# Shaping a nanobody against a bacterial deaminase-reductase domain

One glutamine stands out on the target, a bacterial bifunctional deaminase-reductase C-terminal domain-containing protein. It sits in a helix, where the starting nanobody's third binding loop, CDR3, meets it with both hydrogen bonds and nonpolar side chains.

Target sequence: MKCSVFIATSADGYIATPEGGVDWLQTAGNPKAEMGNNADMGFNAFIDSVDCMIMGRKCMEVIAAMHLTPEQWPYRDLPIVVLSKTVRKPLKGLGYHAEIFASDIGDLIKDLEGRGLKHAYVDGGATITSFINRRLINEMTITQAPILLGNGIPLFGTLEHSVMLEKPESMVFPNGFIQYTYSVGYT

Starting nanobody: QVQLVETGGGLVQPGGSLRLSCTASGFTYGIYDDHWVRQAPGKGLEWLSSISGYRGRTSYADSVKGRFTISRDNAKNTLYLQMNSLQPDDTAVYFCARIRLIAGVLVGGYWGQGTQVTVSS

That glutamine is target Q26. Numbering runs sequentially along each chain, without an antibody scheme, and residues belong to the binder unless marked as the target's. All structures and binding effects here are computed, not measured.

## Design 1: L101K

Problem: Is L101K predicted to make a better or a worse binder?

Solution: Neither; it stays comparable, and the parent sequence stands. In CDR3, leucine rests against target P74, which lysine only grazes. That packing appears dispensable.

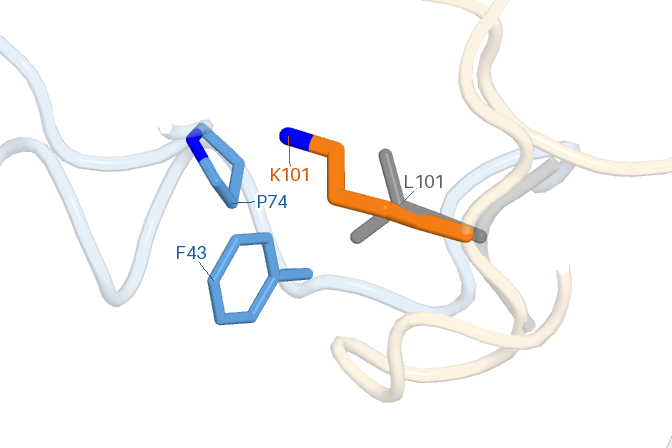
L101K near target F43 and P74, with the old side chain gray, the new one orange and target residues blue. Dashes in these pictures mark polar contacts in a single prediction; the text counts only contacts that most of the models share.

## Design 2: I102W and Y110T

Problem: Should I expect I102W with Y110T to boost binding?

Solution: No, expect a decline. In the parent sequence's CDR3, I102 lies against target L25, Q26 and F177, while Y110 hydrogen-bonds to target Q26. The variant cannot be placed reliably, so its contacts are unknown, and neither mutation can be blamed alone.

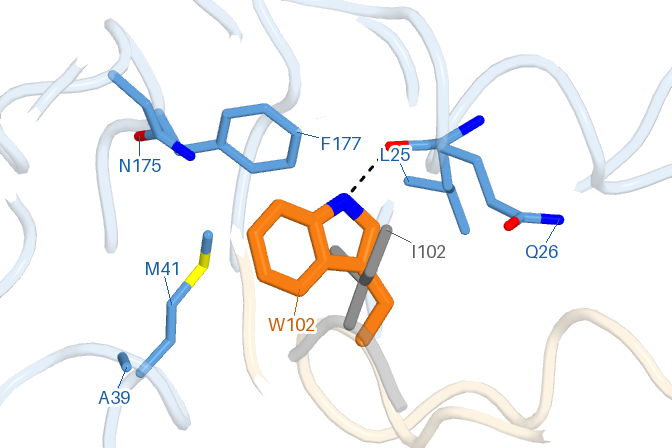
I102W among target L25, Q26, M41 and F177.

## Design 3: A103H

Problem: For predicted binding, is A103H an upgrade or a downgrade?

Solution: A downgrade. The CDR3 alanine sits against target T143, whereas the histidine variant has no dependable modelled position. The ring may need more room than this spot offers.

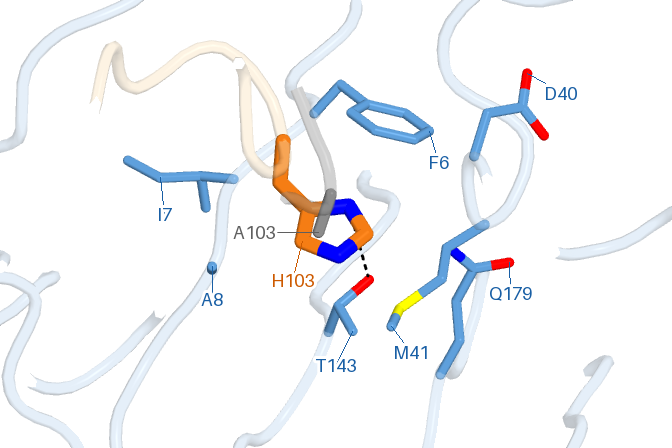
A103H near target F6, M41 and T143.

## Design 4: G104H

Problem: Which label fits the predicted effect of G104H: beneficial, detrimental or neutral?

Solution: Detrimental. This CDR3 glycine skims target F6, F43, Y75 and Y121, and with histidine the binder's placement becomes uncertain. Having no side chain plausibly lets the loop fit among these aromatic rings.

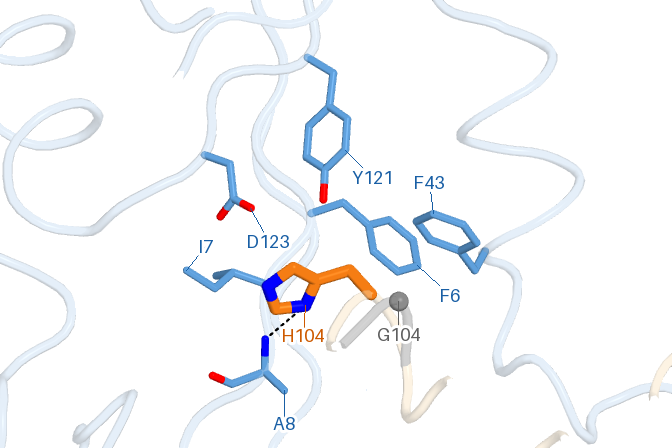
G104H near target F6, F43 and Y121.

## Design 5: T28S

Problem: Does T28S make the modelled binder better or worse?

Solution: Neither; it is comparable and is not kept. In CDR1, serine still lies against target P31 but loses threonine's hydrogen bond to that residue's backbone. With small shifts elsewhere, the loss seems to cost little.

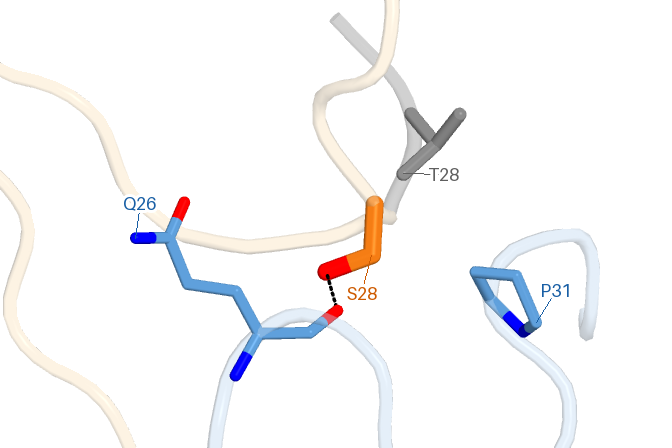
T28S beside target Q26 and P31.

## Design 6: I99L

Problem: Should I expect stronger binding from I99L?

Solution: No, expect no change, so the parent sequence stays. This CDR3 position trades target L68 and Q72 for P74. L101 gains target F43, while T28 and Y29 lose hydrogen bonds to the target backbone. The gains and losses may cancel.

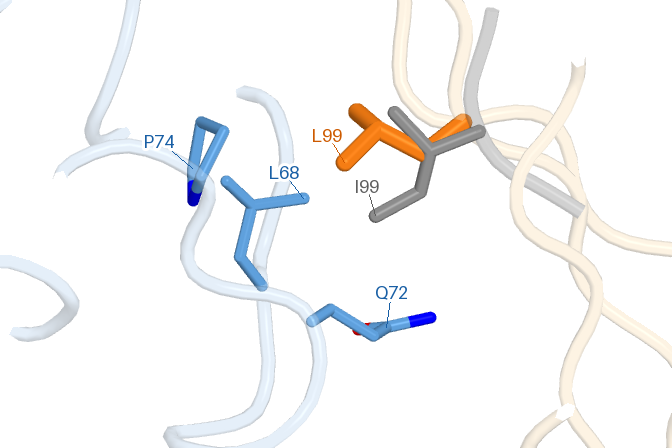
I99L near target L68, Q72 and P74.

## Design 7: H35N and S50W

Problem: Is H35N with S50W a predicted upgrade or downgrade?

Solution: Neither; a sideways move, and not carried forward. In CDR1, H35 leans on target Q72, whereas asparagine only brushes target E71 and Q72. In CDR2, serine and tryptophan alike hardly reach target E71, so the added bulk finds little to hold.

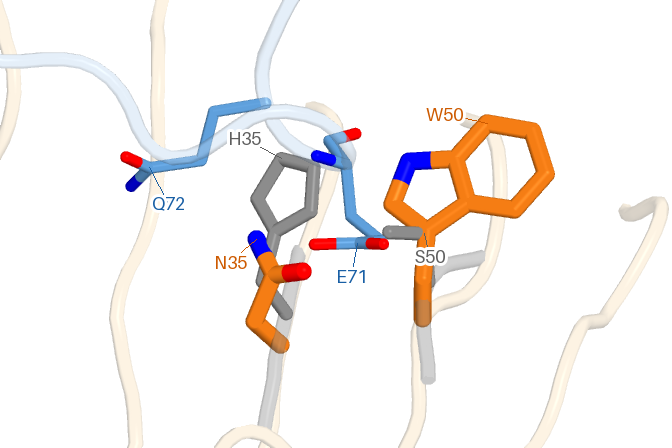
H35N and S50W near target E71 and Q72.

## Design 8: R100E

Problem: Is the computed effect of R100E beneficial, detrimental or neutral?

Solution: Beneficial, by a large margin, and R100E enters the parent sequence. Both CDR3 side chains hydrogen-bond to target Q26, but glutamate also nestles against it. T28 moves its hydrogen bond from the backbone of target P31 to that of Q26. Y29 gains one to the backbone of target L25 while leaving M35, and I99 reaches target P74.

The shorter side chain may let both loops settle around this helix. Glutamine is uncharged, so these contacts do not show what the charge reversal contributes.

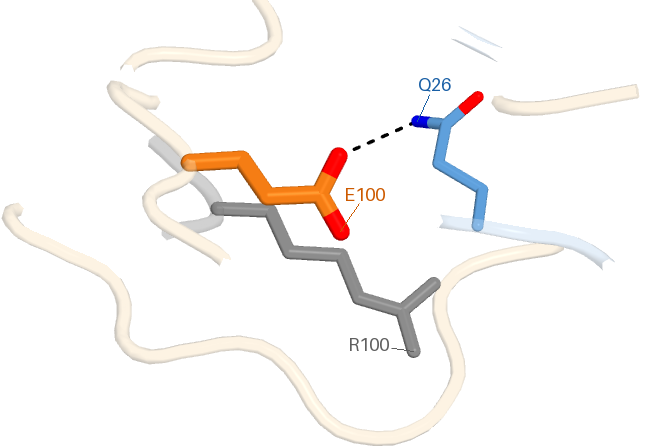
R100E beside target Q26.

## Design 9: V105Y

Problem: Would you predict a better or a worse binder from V105Y?

Solution: A worse binder. The CDR3 valine fits against target A8, V22 and L25, and tyrosine exchanges A8 for target I7. The G104 backbone gains a hydrogen bond to target Y75, but Y29 loses its bond to target L25. The larger ring probably shifts how the binder sits.

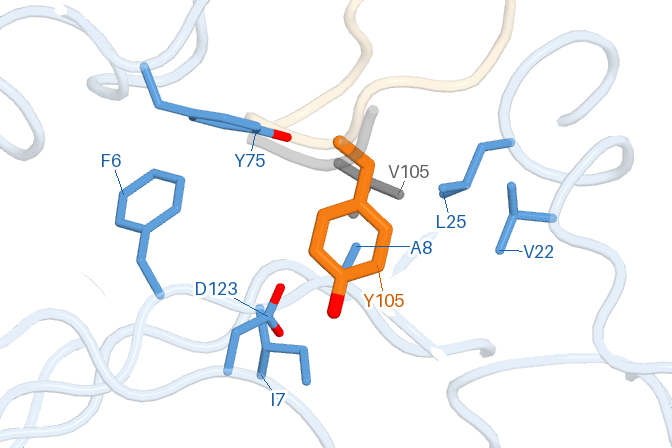
V105Y among target I7, A8, V22 and L25.

## Design 10: S50W

Problem: Should I expect S50W alone to boost binding?

Solution: No, expect a decline. Serine grazes target E71, while tryptophan finds no lasting partner. I99 loses target L68 and P74, and E100 loses its packing against target Q26, suggesting that bulk in CDR2 disturbs CDR3. Design 7 tolerates this tryptophan alongside N35 and R100, so its cost apparently depends on context.

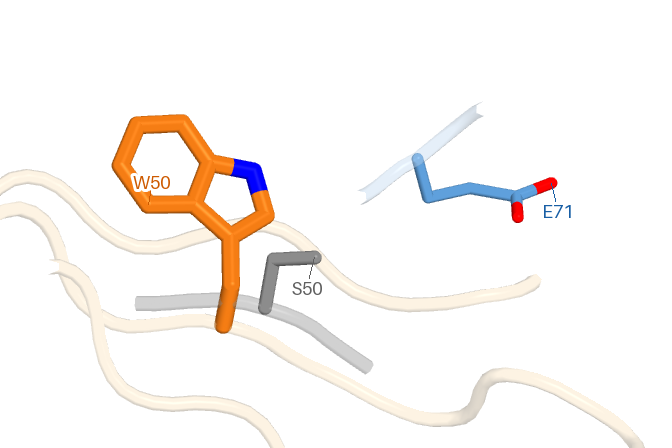
S50W near target E71.

## Design 11: G109N

Problem: For modelled binding, is G109N an upgrade or a downgrade?

Solution: An upgrade, and it joins the parent sequence. The CDR3 glycine scarcely meets target M66. Asparagine hydrogen-bonds to the backbone of target M66 and H67, bonds to target Q72 and lies against target L68.

An amide can both donate and accept hydrogen bonds, which suits exposed backbone. This network likely outweighs the contacts lost at T28, I99 and E100.

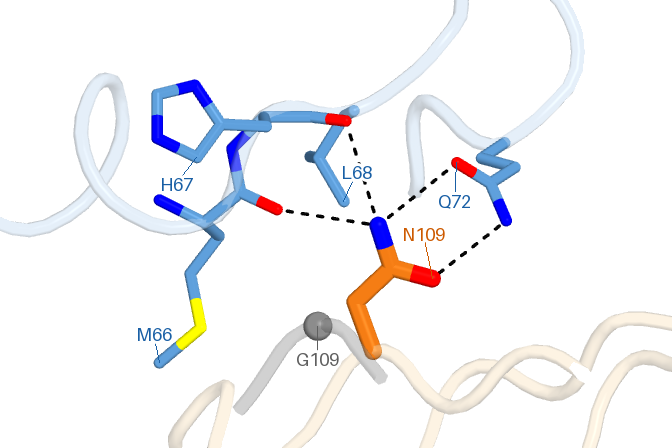
G109N beside target M66, H67, L68 and Q72.

## Design 12: L106P

Problem: Is L106P predicted to be beneficial, detrimental or neutral?

Solution: Detrimental. The CDR3 leucine covers target M66 and L68, and proline keeps only M66. Its shorter reach and constrained backbone may both hurt, despite a new hydrogen bond from the G104 backbone to target Y75.

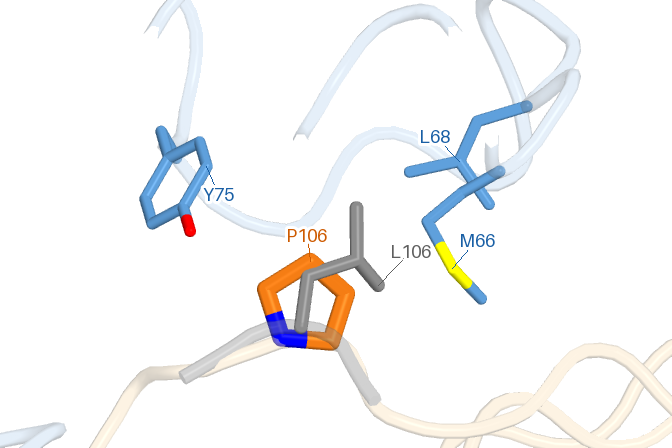
L106P near target M66, L68 and Y75.

## Design 13: V107K and Y110W

Problem: Do V107K and Y110W together give a better or a worse predicted binder?

Solution: A far worse binder. In CDR3, valine contacts target V22, L25 and Q26, while lysine retains only Q26. Tryptophan forfeits Y110's hydrogen bond to target Q26 without a stable replacement, and I102 loses target F177. A charge probably suits this nonpolar patch poorly, but the mutations' effects cannot be separated.

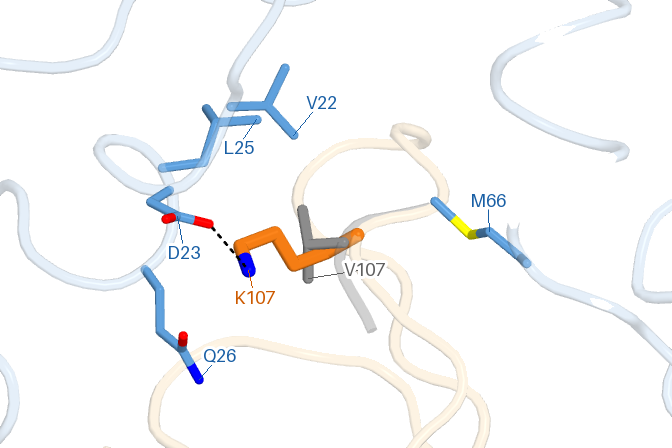
V107K near target V22, L25 and Q26.

## Design 14: G108T

Problem: Should I expect a binding boost from G108T?

Solution: No, expect a decline. The CDR3 glycine brushes target M66, and threonine makes only faint contact with target M66 and Q26, while Y29 gains packing against the latter. The contacts do not explain the result; the loop may need glycine's flexibility.

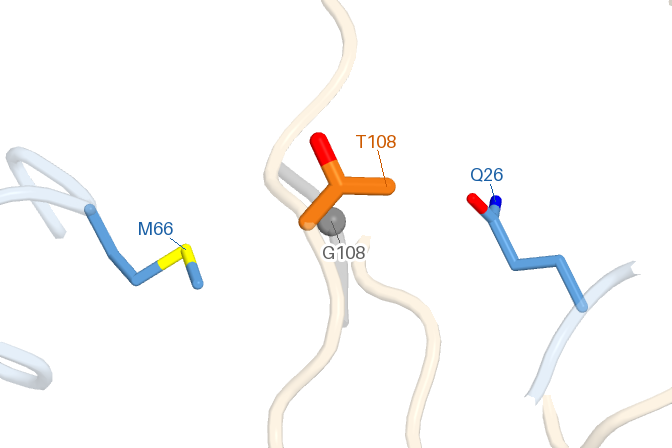
G108T near target Q26 and M66.

## Design 15: Y32H and G53S

Problem: For computed binding, is Y32H with G53S an upgrade or a downgrade?

Solution: An upgrade, and both enter the parent sequence. Neither position 32 in CDR1 nor 53 in CDR2 consistently touches the target, before or after, although I99 regains target P74. An indirect effect on loop shape is possible, but neither mutation can take the credit alone.

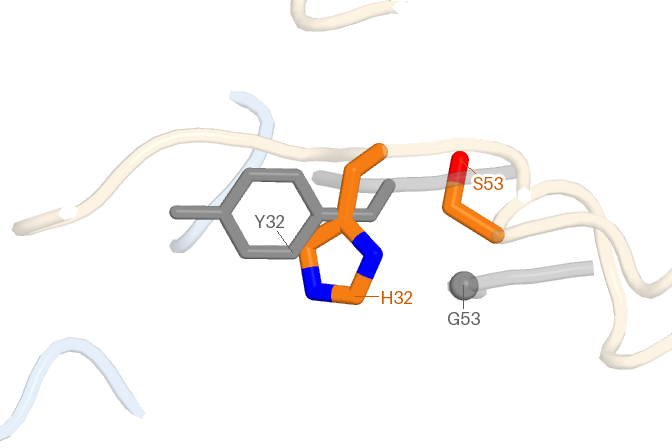
Y32H and G53S, with no target residue close enough to draw.

## Design 16: Y29T

Problem: Is the binder predicted to be better or worse with Y29T?

Solution: Neither; it stays comparable, and tyrosine is retained. This CDR1 tyrosine hydrogen-bonds to the backbone of target A28 and lies against target N30, P31, N175 and F177. Threonine keeps only P31 and N175, so a residue rich in contacts can apparently still be replaceable.

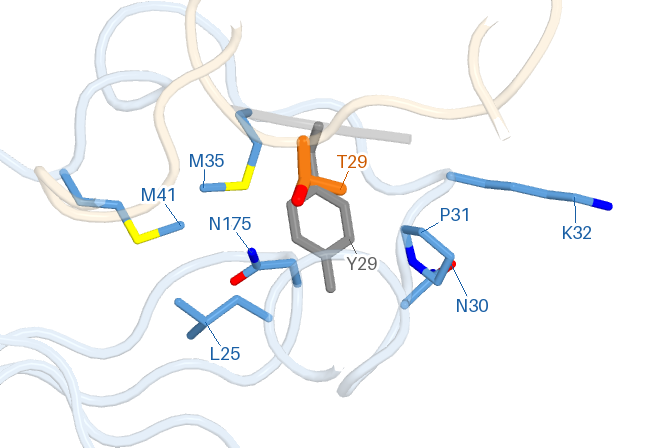
Y29T near target N30, P31 and N175.

## Design 17: Y29F

Problem: Should I expect Y29F to strengthen binding?

Solution: No, expect no change; the parent sequence stands. Phenylalanine loses the hydrogen bond to target A28 and the packing against target N30 and P31, settling against target M41, N175 and F177. The tyrosine hydroxyl seems unnecessary.

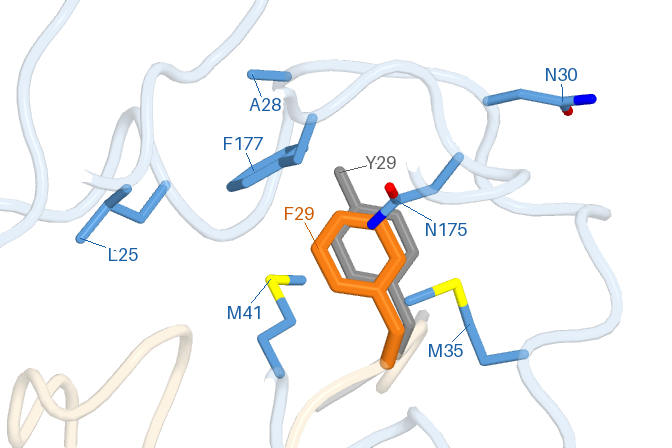
Y29F near target A28, M41, N175 and F177.

## Design 18: Y29Q and I99N

Problem: Which prediction fits Y29Q with I99N: beneficial, detrimental or neutral?

Solution: Detrimental. Glutamine keeps most of tyrosine's partners and adds hydrogen bonds to target N175 and the backbone of target L25. In CDR3, asparagine stays against target Q72 and bonds to its backbone, but loses isoleucine's contact with target P74.

Because position 29 tolerates other changes, losing nonpolar packing at 99 is a plausible cause, though no design isolates it. Extra hydrogen bonds do not guarantee a predicted gain.

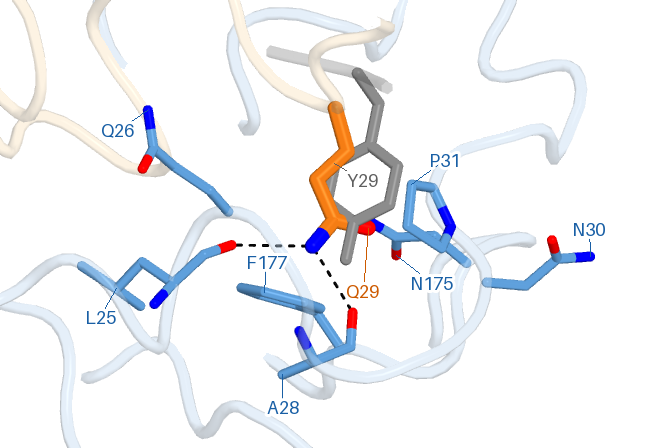
Y29Q near target L25, A28, P31, N175 and F177.

## What the predictions favor

The best design carries Y32H, G53S, R100E and G109N. It is predicted to bind far better than the starting nanobody, with moderate confidence in its modelled interface.

Final nanobody: QVQLVETGGGLVQPGGSLRLSCTASGFTYGIHDDHWVRQAPGKGLEWLSSISSYRGRTSYADSVKGRFTISRDNAKNTLYLQMNSLQPDDTAVYFCARIELIAGVLVGNYWGQGTQVTVSS

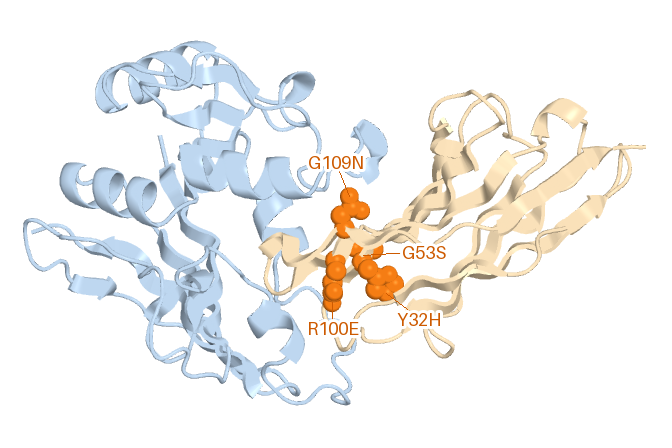
The whole final complex, with the target pale blue, the binder pale orange and the side chains that differ from the start as orange spheres.

CDR3 carries most of the interface. The predictions favor glutamate at 100, which joins Y110 in hydrogen-bonding to target Q26, and asparagine at 109, which engages target Q72 and the backbone of target M66 and H67. Between them, they favor keeping aliphatic side chains: I102, V105 and V107 around target L25, and L106 against target M66 and L68. Position 99 accepts isoleucine or leucine.

Outside CDR3, H32 and S53 are favored as a pair, while positions 28 and 29 allow some variation. The predictions argue against enlarging A103, G104, V105 or G108, placing proline at 106, or adding tryptophan alone at 50. On the weaker evidence of paired mutations, they also discourage tryptophan at 102, lysine at 107, asparagine at 99 and replacing Y110.